# A nanobody against bacterial mutarotase, one replacement at a time

The starting design is a 117-residue nanobody (VHH) with no reliably predicted position on its target, a bacterial mutarotase. All structures and binding effects described here are computed, and nothing has been measured.

Target sequence: MDLDGIYDGLYNGSVRKISNSCYTIDDLINSPNDTRRGISLIFRPSSSVRKEISRFLDTLQQLDPNQYYYPESDMHVTILSIVSCYPEFNVASIHIPAYINLLQKAISDAKGFTLHFRGITASPSCVMIRGFPENNTLNDLRNNLRSIFKMSSLEHSIDKRYELQTAHSTVLRFRDRISDISRFLEILESYKDFYFGSCTVDSLEFVVNDWYLRKRNTEKLFSFSLPPGGDQLIE

Starting nanobody: QLQLVESGGGLVQAGGSMRLSCAASGFSTKAQMGWHRQAPGKQRELVAKIHLVLTIYDDSVKGRFTISRDNTKNTVYLQMNSLKVEDTAVYYCAALKKSNSGVYTYWGQGTQVTVSS

A model of the two together, with the target as the first chain:
């Protein structure tokens, strides 16, 4: 998979739209009426990577303070969205042990792997950090998850919209008009290939979450450990 | 051969200035580079980074330290002004190199900076 090409395509297309004021503002991000909930499998970057990302966000926030900047506590990489968030989702009607059992089966052969955070990309609605797995573990894990849930009777919306191919972290969402588009895009370009750091992905969280995965609206249901891979990267 | 050689450290009185240099051999002149420091009993922490024209500073050194690069010498500098006793540490040059399997950080041997009161 050529993740560089996928991320570059997203970036170039989004910069074109943003430069023409054709970006999307999220009207729900501060709304008390947003009751959307779902369930996901996620990874949380290390504190050192989160700090590097926060320094980048501080640079943007000094220019444009009214956008939504993810706090460190909320930063994540979505491994898979199992049930996409919707307003009538009711966690009380979900048989959580059945989900955990399927997840454990799908994850059982996966090993820990390194995820590199280098550069940024964008959509018409957000700014994202580019993630690059060092090997095929993430792809294999996602394919196992897709297969086991597709064969199950459990509620899921896996691949209903599109197949997730990236390992990105959304870190900024547009909440207001961009005050200085030229300067904003200039900052994005200066970070396009900046290296934020790497993490060992050795723990995955199964969560009930809101659309934005805010920590205050996210409940951890279970945590899955991944045993060490072939390379011994000692911290 | 990849090599990072720090120089310029030593003893300085509080309020003084000092300039560190890091000569980089075998790295691209576009490589992301930086300075980290480690005080006794503490973990290594970021001081400053440079990537192309982008410079990033830890909050504890903003306004006092300046990172710069001379591409003709492939050398990165750290100008340290208004030094405090808390700046006492071993300062390490770091450089990134992309390889087939990932991105790796290379470290120099370090240079001691001691700020006396």
């Amino acid at each position: 998979m050529d993740l560089d090409g996928i991320y570059d395509g997203l970036y170039n297309g989004s910069v074109r739209k943003i430069s023409n004021s054709c970006y999307t503002i999220d009207d729900l991000i501060n709304s008390p009426n947003d009751t959307r909930r779902g369930i996901s499998l996620i990874f949380r970057p290390s504190s050192s990577v989160r700090k590097e990302i926060s320094r980048f966000l501080d640079t943007l926030q000094q220019l444009d303070p009214n956008q939504y900047y993810y706090p460190e506590s909320d930063m994540h990489v979505t491994i898979l969205s199992i049930v996409s968030c919707y307003p009538e989702f009711n966690v009380a009607s979900i048989h959580i042990p059945a989900y955990i059992n399927l997840l454990q089966k799908a994850i059982s052969d996966a090993k820990g792997f390194t995820l590199h955070f280098r550069g940024i990309t964008a959509s018409p609605s957000c700014v994202m950090i580019r993630g690059f797995p060092e090997n095929n573990t993430l792809n294999d894990l996602r394919n196992n998850l897709r297969s086991i849930f597709k064969m199950s009777s459990l509620e899921h919306s896996i691949d209903k919209r599109y197949e997730l191919q990236t390992a990105h972290s959304t870190v900024l969402r547009f909440r207001d008009r961009i005050s200085d588009i030229s300067r904003f895009l200039e900052i994005l370009e200066s970070y396009k290939d900046f290296y934020f750091g790497s993490c060992t992905v050795d723990s995955l969280e199964f969560v009930v979450n809101d659309w934005y995965l805010r920590k205050r609206n996210t409940e951890k249901l279970f945590s899955f450990s991944l045993p060490p891979g072939g390379d011994q990267l000692i911290e | 051969q990849l090599q990072l050689v720090e120089s310029g450290g030593g003893l300085v009185q509080a309020g003084g200035s000092m300039r560190l240099s890091c000569a980089a051999s075998g790295f691209s002149t576009k490589a992301q580079m930086g300075w980290h420091r480690q005080a006794p009993g503490k973990q290594r922490e970021l001081v400053a980074k440079i990537h192309l024209v982008l410079t990033i500073y830890d909050d504890s050194v903003k306004g006092r330290f300046t990172i710069s690069r001379d591409n003709t010498k492939n050398t990165v500098y750290l100008q340290m002004n208004s030094l405090k006793v808390e700046d006492t540490a071993v300062y390490y040059c770091a450089a990134l190199k992309k390889s087939n399997s990932g991105v790796y950080t290379y470290w120099g041997q370090g240079t001691q900076v001691t700020v006396s009161s």

Residues are numbered sequentially along each chain, not by an antibody scheme. Each variant makes one replacement in the nanobody and is compared with the reference, meaning the best design so far.

## 1. K98W

Binder Lys98, in CDR3, becomes tryptophan; without a settled starting pose, the lysine has no assignable partners. The variant underperforms in silico. Its placement is also uncertain, so contacts cannot explain the cost of trading a flexible cation for a large ring.

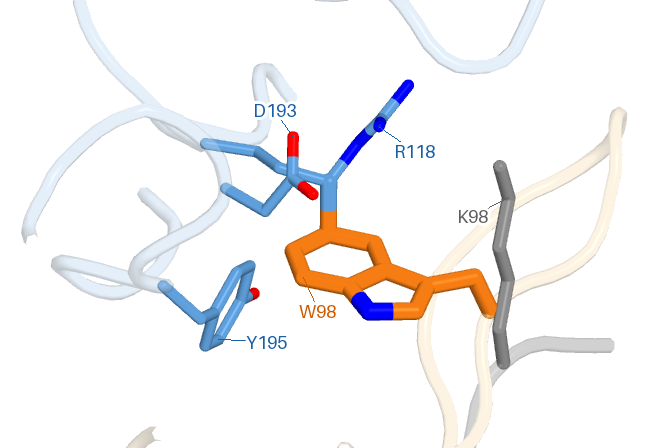
K98W with target Arg118, Asp193 and Tyr195, showing the old side chain in gray, the new one in orange and target residues in blue. Here and below, any dashes link polar atoms that lie close in one sampled model; the text goes by what most predictions agree on, which may be fewer bonds.

## 2. L54I

In CDR2, Leu54, whose partners are likewise unknown, gives way to its isomer isoleucine. Predicted binding is essentially unchanged, and the starting design remains the reference. Moving the side chain's branch point closer to the backbone leaves the pose unresolved.

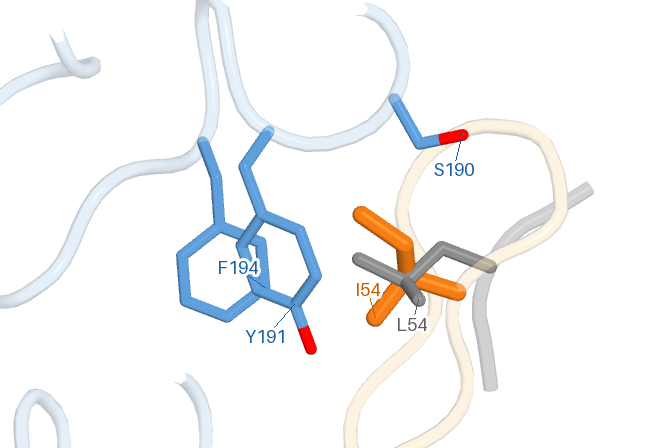
L54I beside target Ser190, Tyr191 and Phe194.

## 3. I56D

Aspartate puts a short, negatively charged side chain in place of hydrophobic Ile56 in CDR2. The modelled interaction gets weaker. No dependable pose emerges, so a need for nonpolar surface here is only a guess.

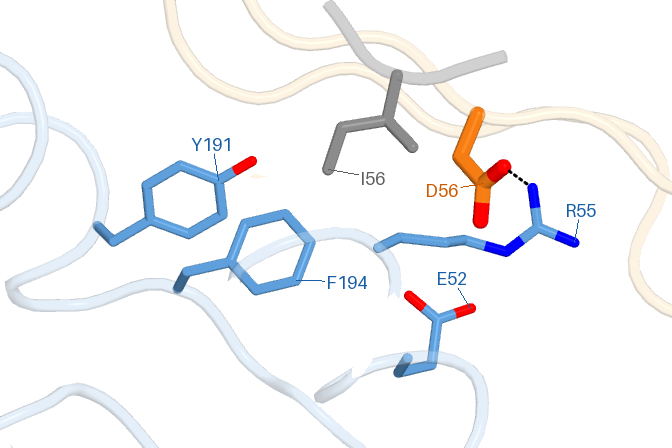
I56D with target Glu52, Arg55, Tyr191 and Phe194.

## 4. H51S

Binder His51, also in CDR2, exchanges its imidazole ring for the small hydroxyl side chain of serine. This is predicted to destabilize the complex. The ring may supply useful packing area, although neither design is placed well enough to show it.

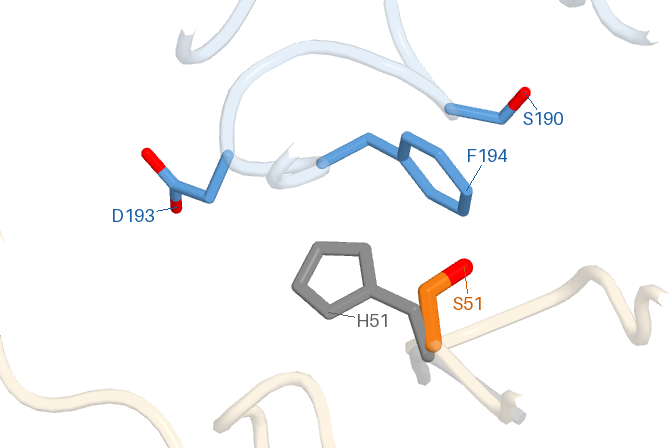
H51S alongside target Ser190, Asp193 and Phe194.

## 5. I56E

Binder Ile56 now becomes glutamate, which reaches one methylene farther than aspartate. The variant is predicted to bind worse, again without a clear binding mode. With both acids disfavored, the trouble plausibly lies in the charge or the lost hydrophobic surface more than in reach.

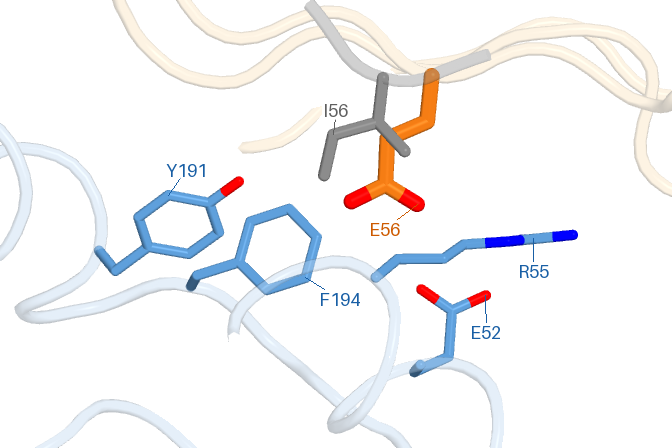
I56E with target Glu52, Arg55, Tyr191 and Phe194.

## 6. L96G

Glycine removes the side chain of Leu96 in CDR3. In silico, the result underperforms the reference. Lost packing or a floppier loop could be responsible, but the pose is too uncertain to tell.

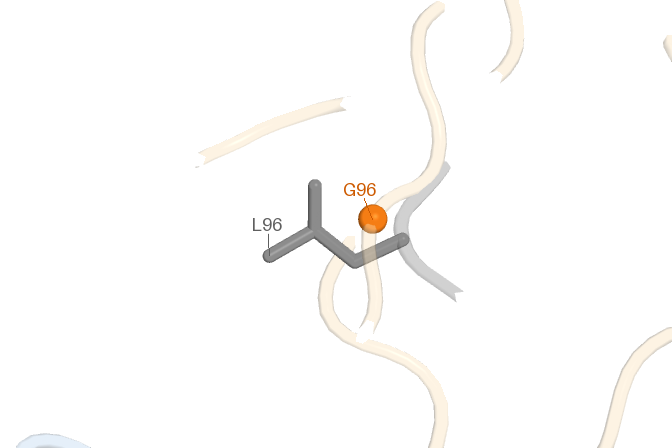
L96G, with the old binder laid onto the new pose and no target residue near enough to draw.

## 7. L54W

Binder Leu54 is replaced by tryptophan, the largest side chain. The modelled interaction weakens, and the nanobody still lacks a trustworthy placement. Excess bulk is a possible cause, though no contacts confirm it.

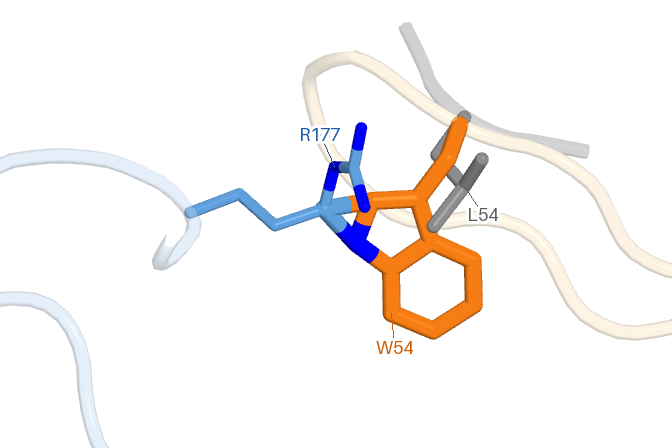
L54W with target Arg177, the old binder superimposed on the new pose.

## 8. S101N

In CDR3, Ser101, which has no assignable contacts, becomes asparagine, a longer polar residue ending in an amide. The replacement is predicted to stabilize the complex, and this variant becomes the reference.

The nanobody now has a well-defined pose, in which Asn101 only grazes target His116, Phe132, Pro133 and Glu134. Such light contact does not account for the gain by itself. The amide may favor a CDR3 conformation that suits this surface.

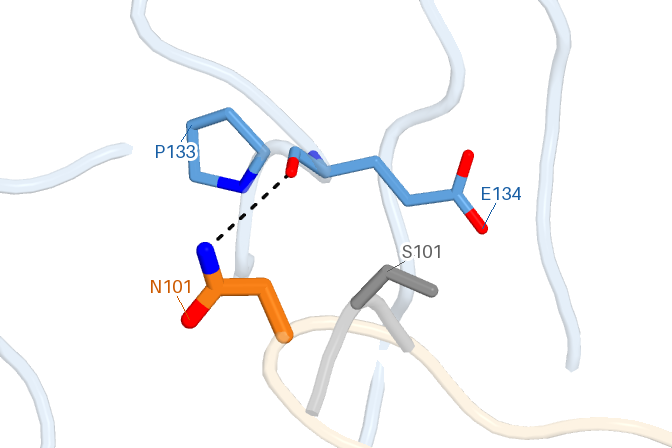
S101N with target Pro133 and Glu134, the old binder laid onto the new pose.

## 9. K98W

Tryptophan replaces binder Lys98, this time with Asn101 present. In the reference, the lysine forms a salt bridge with target Asp4 and lies against target Arg118, close to its like charge. The variant is predicted to bind worse and is set aside.

Trp98 rests against target His116, Arg118 and Tyr195, and binder Val103 gains contact with His116. The added packing apparently fails to repay the lost salt bridge, perhaps because the large indole fits awkwardly.

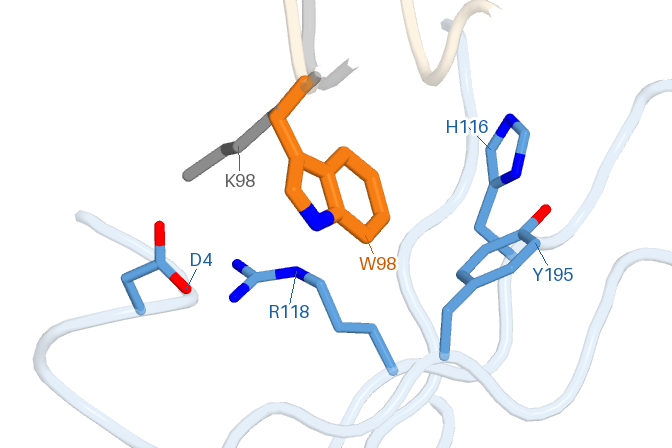
K98W among target Asp4, His116, Arg118 and Tyr195.

## 10. I56W

Binder Ile56, which sits against the ring of target Phe194, is enlarged to tryptophan. The modelled interaction gets far weaker, and the defined pose disappears. Taken with the two acidic replacements, this suggests that position 56 needs a hydrophobic side chain of moderate size.

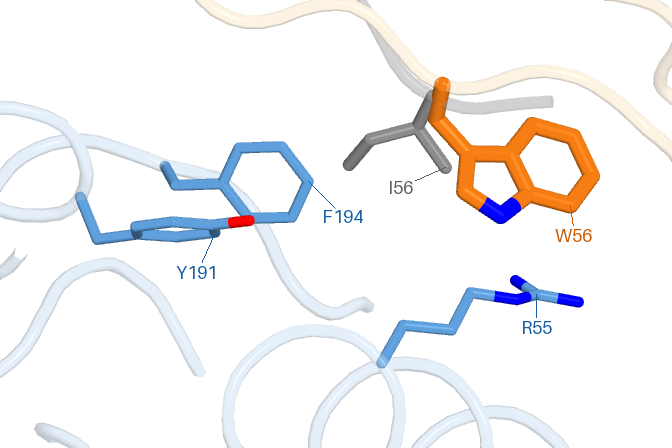
I56W with target Arg55, Tyr191 and Phe194.

## 11. L54F

Phenylalanine takes the place of binder Leu54, which lies against the helical target residues Ser190 and Tyr191. This is predicted to destabilize the complex severely. The nanobody can no longer be placed reliably. As with tryptophan here, a rigid aromatic ring may be too bulky to settle against the helix.

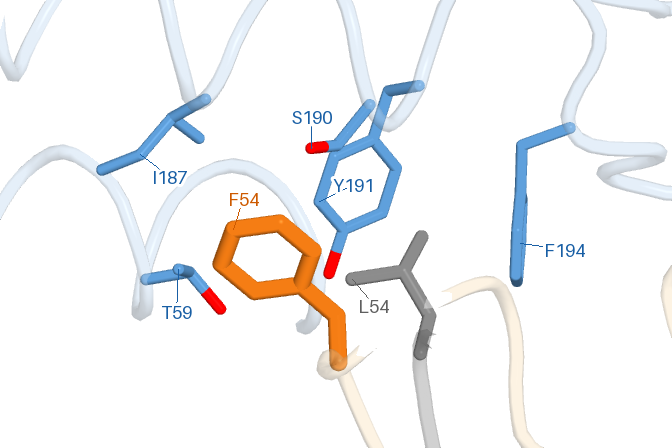
L54F with target Thr59, Ile187, Ser190, Tyr191 and Phe194.

## 12. N101I

Binder Asn101, in light contact with target His116 and the stretch from Phe132 to Glu134, becomes isoleucine. The variant underperforms in silico. Ile101 keeps only a glancing contact with Glu134. A branched, nonpolar residue may suit this partly polar surface less well, or may alter the shape of CDR3.

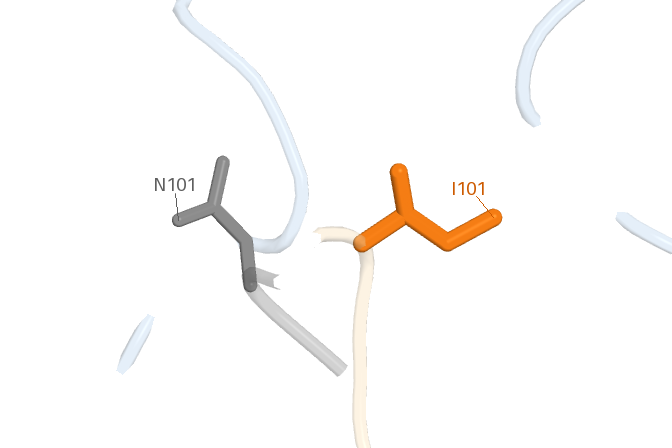
N101I, with the old binder superimposed on the new pose and no target residue within drawing distance.

## 13. L54I

Isoleucine replaces binder Leu54, now in a reference where the leucine meets target Ser190 and Tyr191. The modelled interaction gets stronger, and L54I is carried forward with S101N.

Ile54 keeps both partners and adds target Phe194. Over in CDR3, Asn101 gains a hydrogen bond to the backbone of target Pro133, and Val103 comes to rest on target Arg118. The different branching probably improves the fit without adding volume. The same replacement is neutral in variant 2, which suggests that its value depends on Asn101 and the pose that accompanies it.

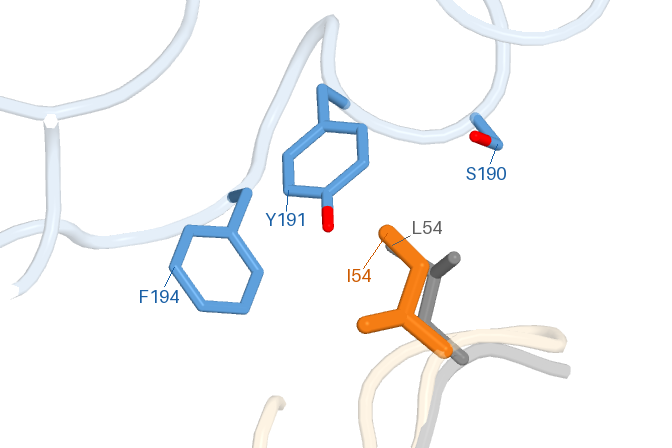
L54I with target Ser190, Tyr191 and Phe194.

## 14. G102R

Gly102 in CDR3, which only brushes target His116 and Glu134, becomes arginine. This variant is predicted to bind better and takes over as the reference.

Arg102 lies along target Glu134 and forms a salt bridge with it. Binder Val103 gives up its backbone hydrogen bond to target His116 and its contact with Arg118, but the new charge pair seems to outweigh those losses.

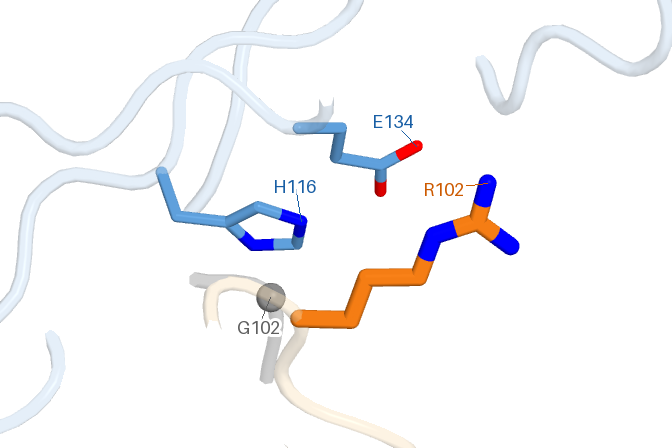
G102R beside target His116 and Glu134.

## 15. Q32M

Methionine replaces Gln32 in CDR1. The glutamine rests on target Phe194 and Tyr195 and hydrogen bonds to the Tyr195 backbone. The variant underperforms by a wide margin in silico, and its pose becomes uncertain.

Methionine is similar in length but lacks the amide. The backbone hydrogen bond is therefore a likely anchor, one for which nonpolar contact cannot substitute.

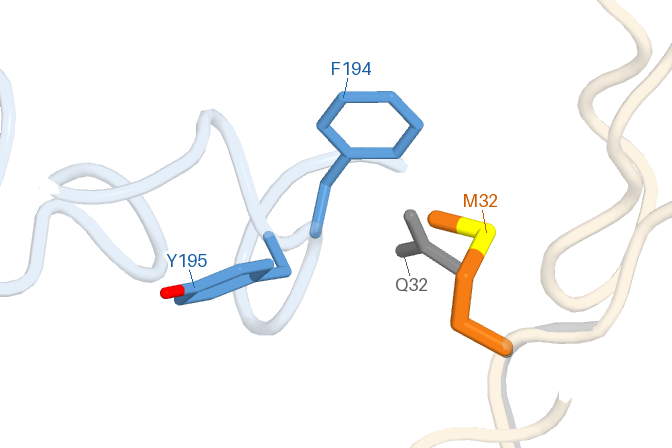
Q32M with target Phe194 and Tyr195, the variant laid onto the earlier design's pose.

## 16. K98F

Binder Lys98, still paired with target Asp4 and pressed against positively charged Arg118, becomes phenylalanine. The variant outperforms the reference in silico, so the replacement is kept.

Phe98 packs against target Arg118 and Phe132. Binder Leu52 gains contact with target Ser190, as does binder Val103 with target His116, while the hydrogen bond from binder Asn101 to target Pro133 is lost. An aromatic face suits both an arginine and another ring, and it removes the charge repulsion. Tryptophan also removes that repulsion yet underperforms, so the smaller ring's fit against Phe132 may be what compensates for the salt bridge. The tryptophan variants lack Ile54 and Arg102, however, which makes the comparison imperfect.

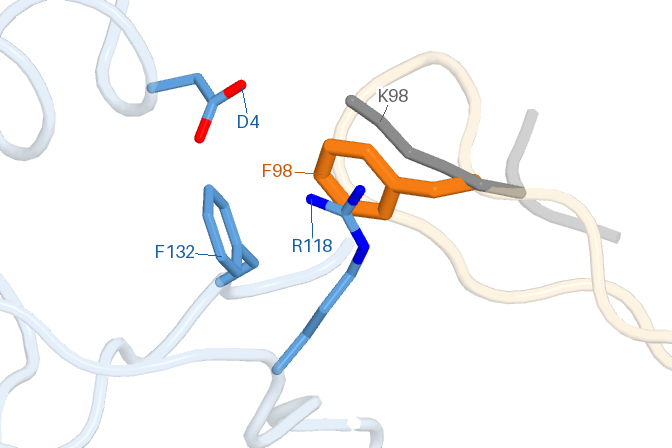
K98F with target Asp4, Arg118 and Phe132.

## 17. V53Y

Val53 in CDR2, which just reaches target Ser190, becomes tyrosine. The modelled interaction stays about as strong, and the reference keeps its valine. Tyr53 makes no consistent contact with the target, so its ring probably points toward solvent.

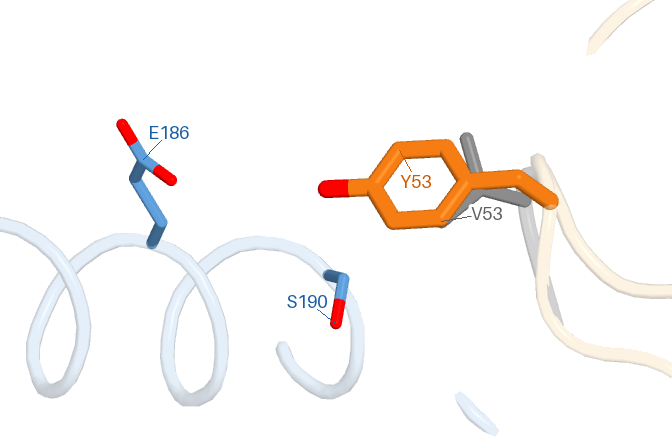
V53Y with target Glu186 and Ser190.

## The final design

The best design is variant 16, L54I/K98F/S101N/G102R. It is predicted to bind far better than the starting nanobody, and its interface is modelled with confidence.

Final sequence: QLQLVESGGGLVQAGGSMRLSCAASGFSTKAQMGWHRQAPGKQRELVAKIHLVITIYDDSVKGRFTISRDNTKNTVYLQMNSLKVEDTAVYYCAALKFSNNRVYTYWGQGTQVTVSS

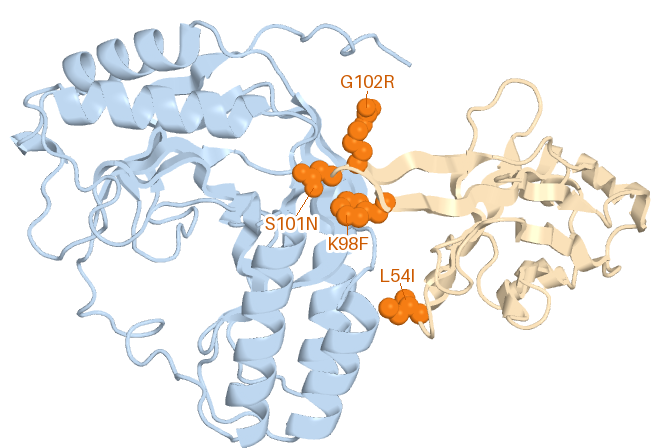
The whole final complex, with the target in pale blue, the binder in pale orange and the side chains that differ from the start as orange spheres.

## What this target wants from a binder

The predictions favor compact hydrophobic side chains around the target segment from Ser190 to Tyr195. Target Phe194 is central, contacted by binder Gln32, His51, Ile54 and Ile56, while binder Leu52 and Leu96 cover target Ser190 and Tyr195 respectively. Isoleucine is the best of the residues tried at binder positions 54 and 56, and position 32 appears to need an amide that reaches the target's Tyr195 backbone.

In CDR3, the predictions favor phenylalanine at 98 against target Arg118 and Phe132, asparagine at 101 beside Phe132, and arginine at 102 paired with target Glu134. Binder Val103 contacts target His116 and Tyr195, and binder Lys49 forms a salt bridge with target Glu52, though no variant tests either position.

The modelled results argue against aromatic rings at binder position 54, acids or tryptophan at 56, tryptophan at 98, methionine at 32, isoleucine at 101, and cutting back His51 or Leu96. Tyrosine at position 53 is tolerated but brings no predicted gain.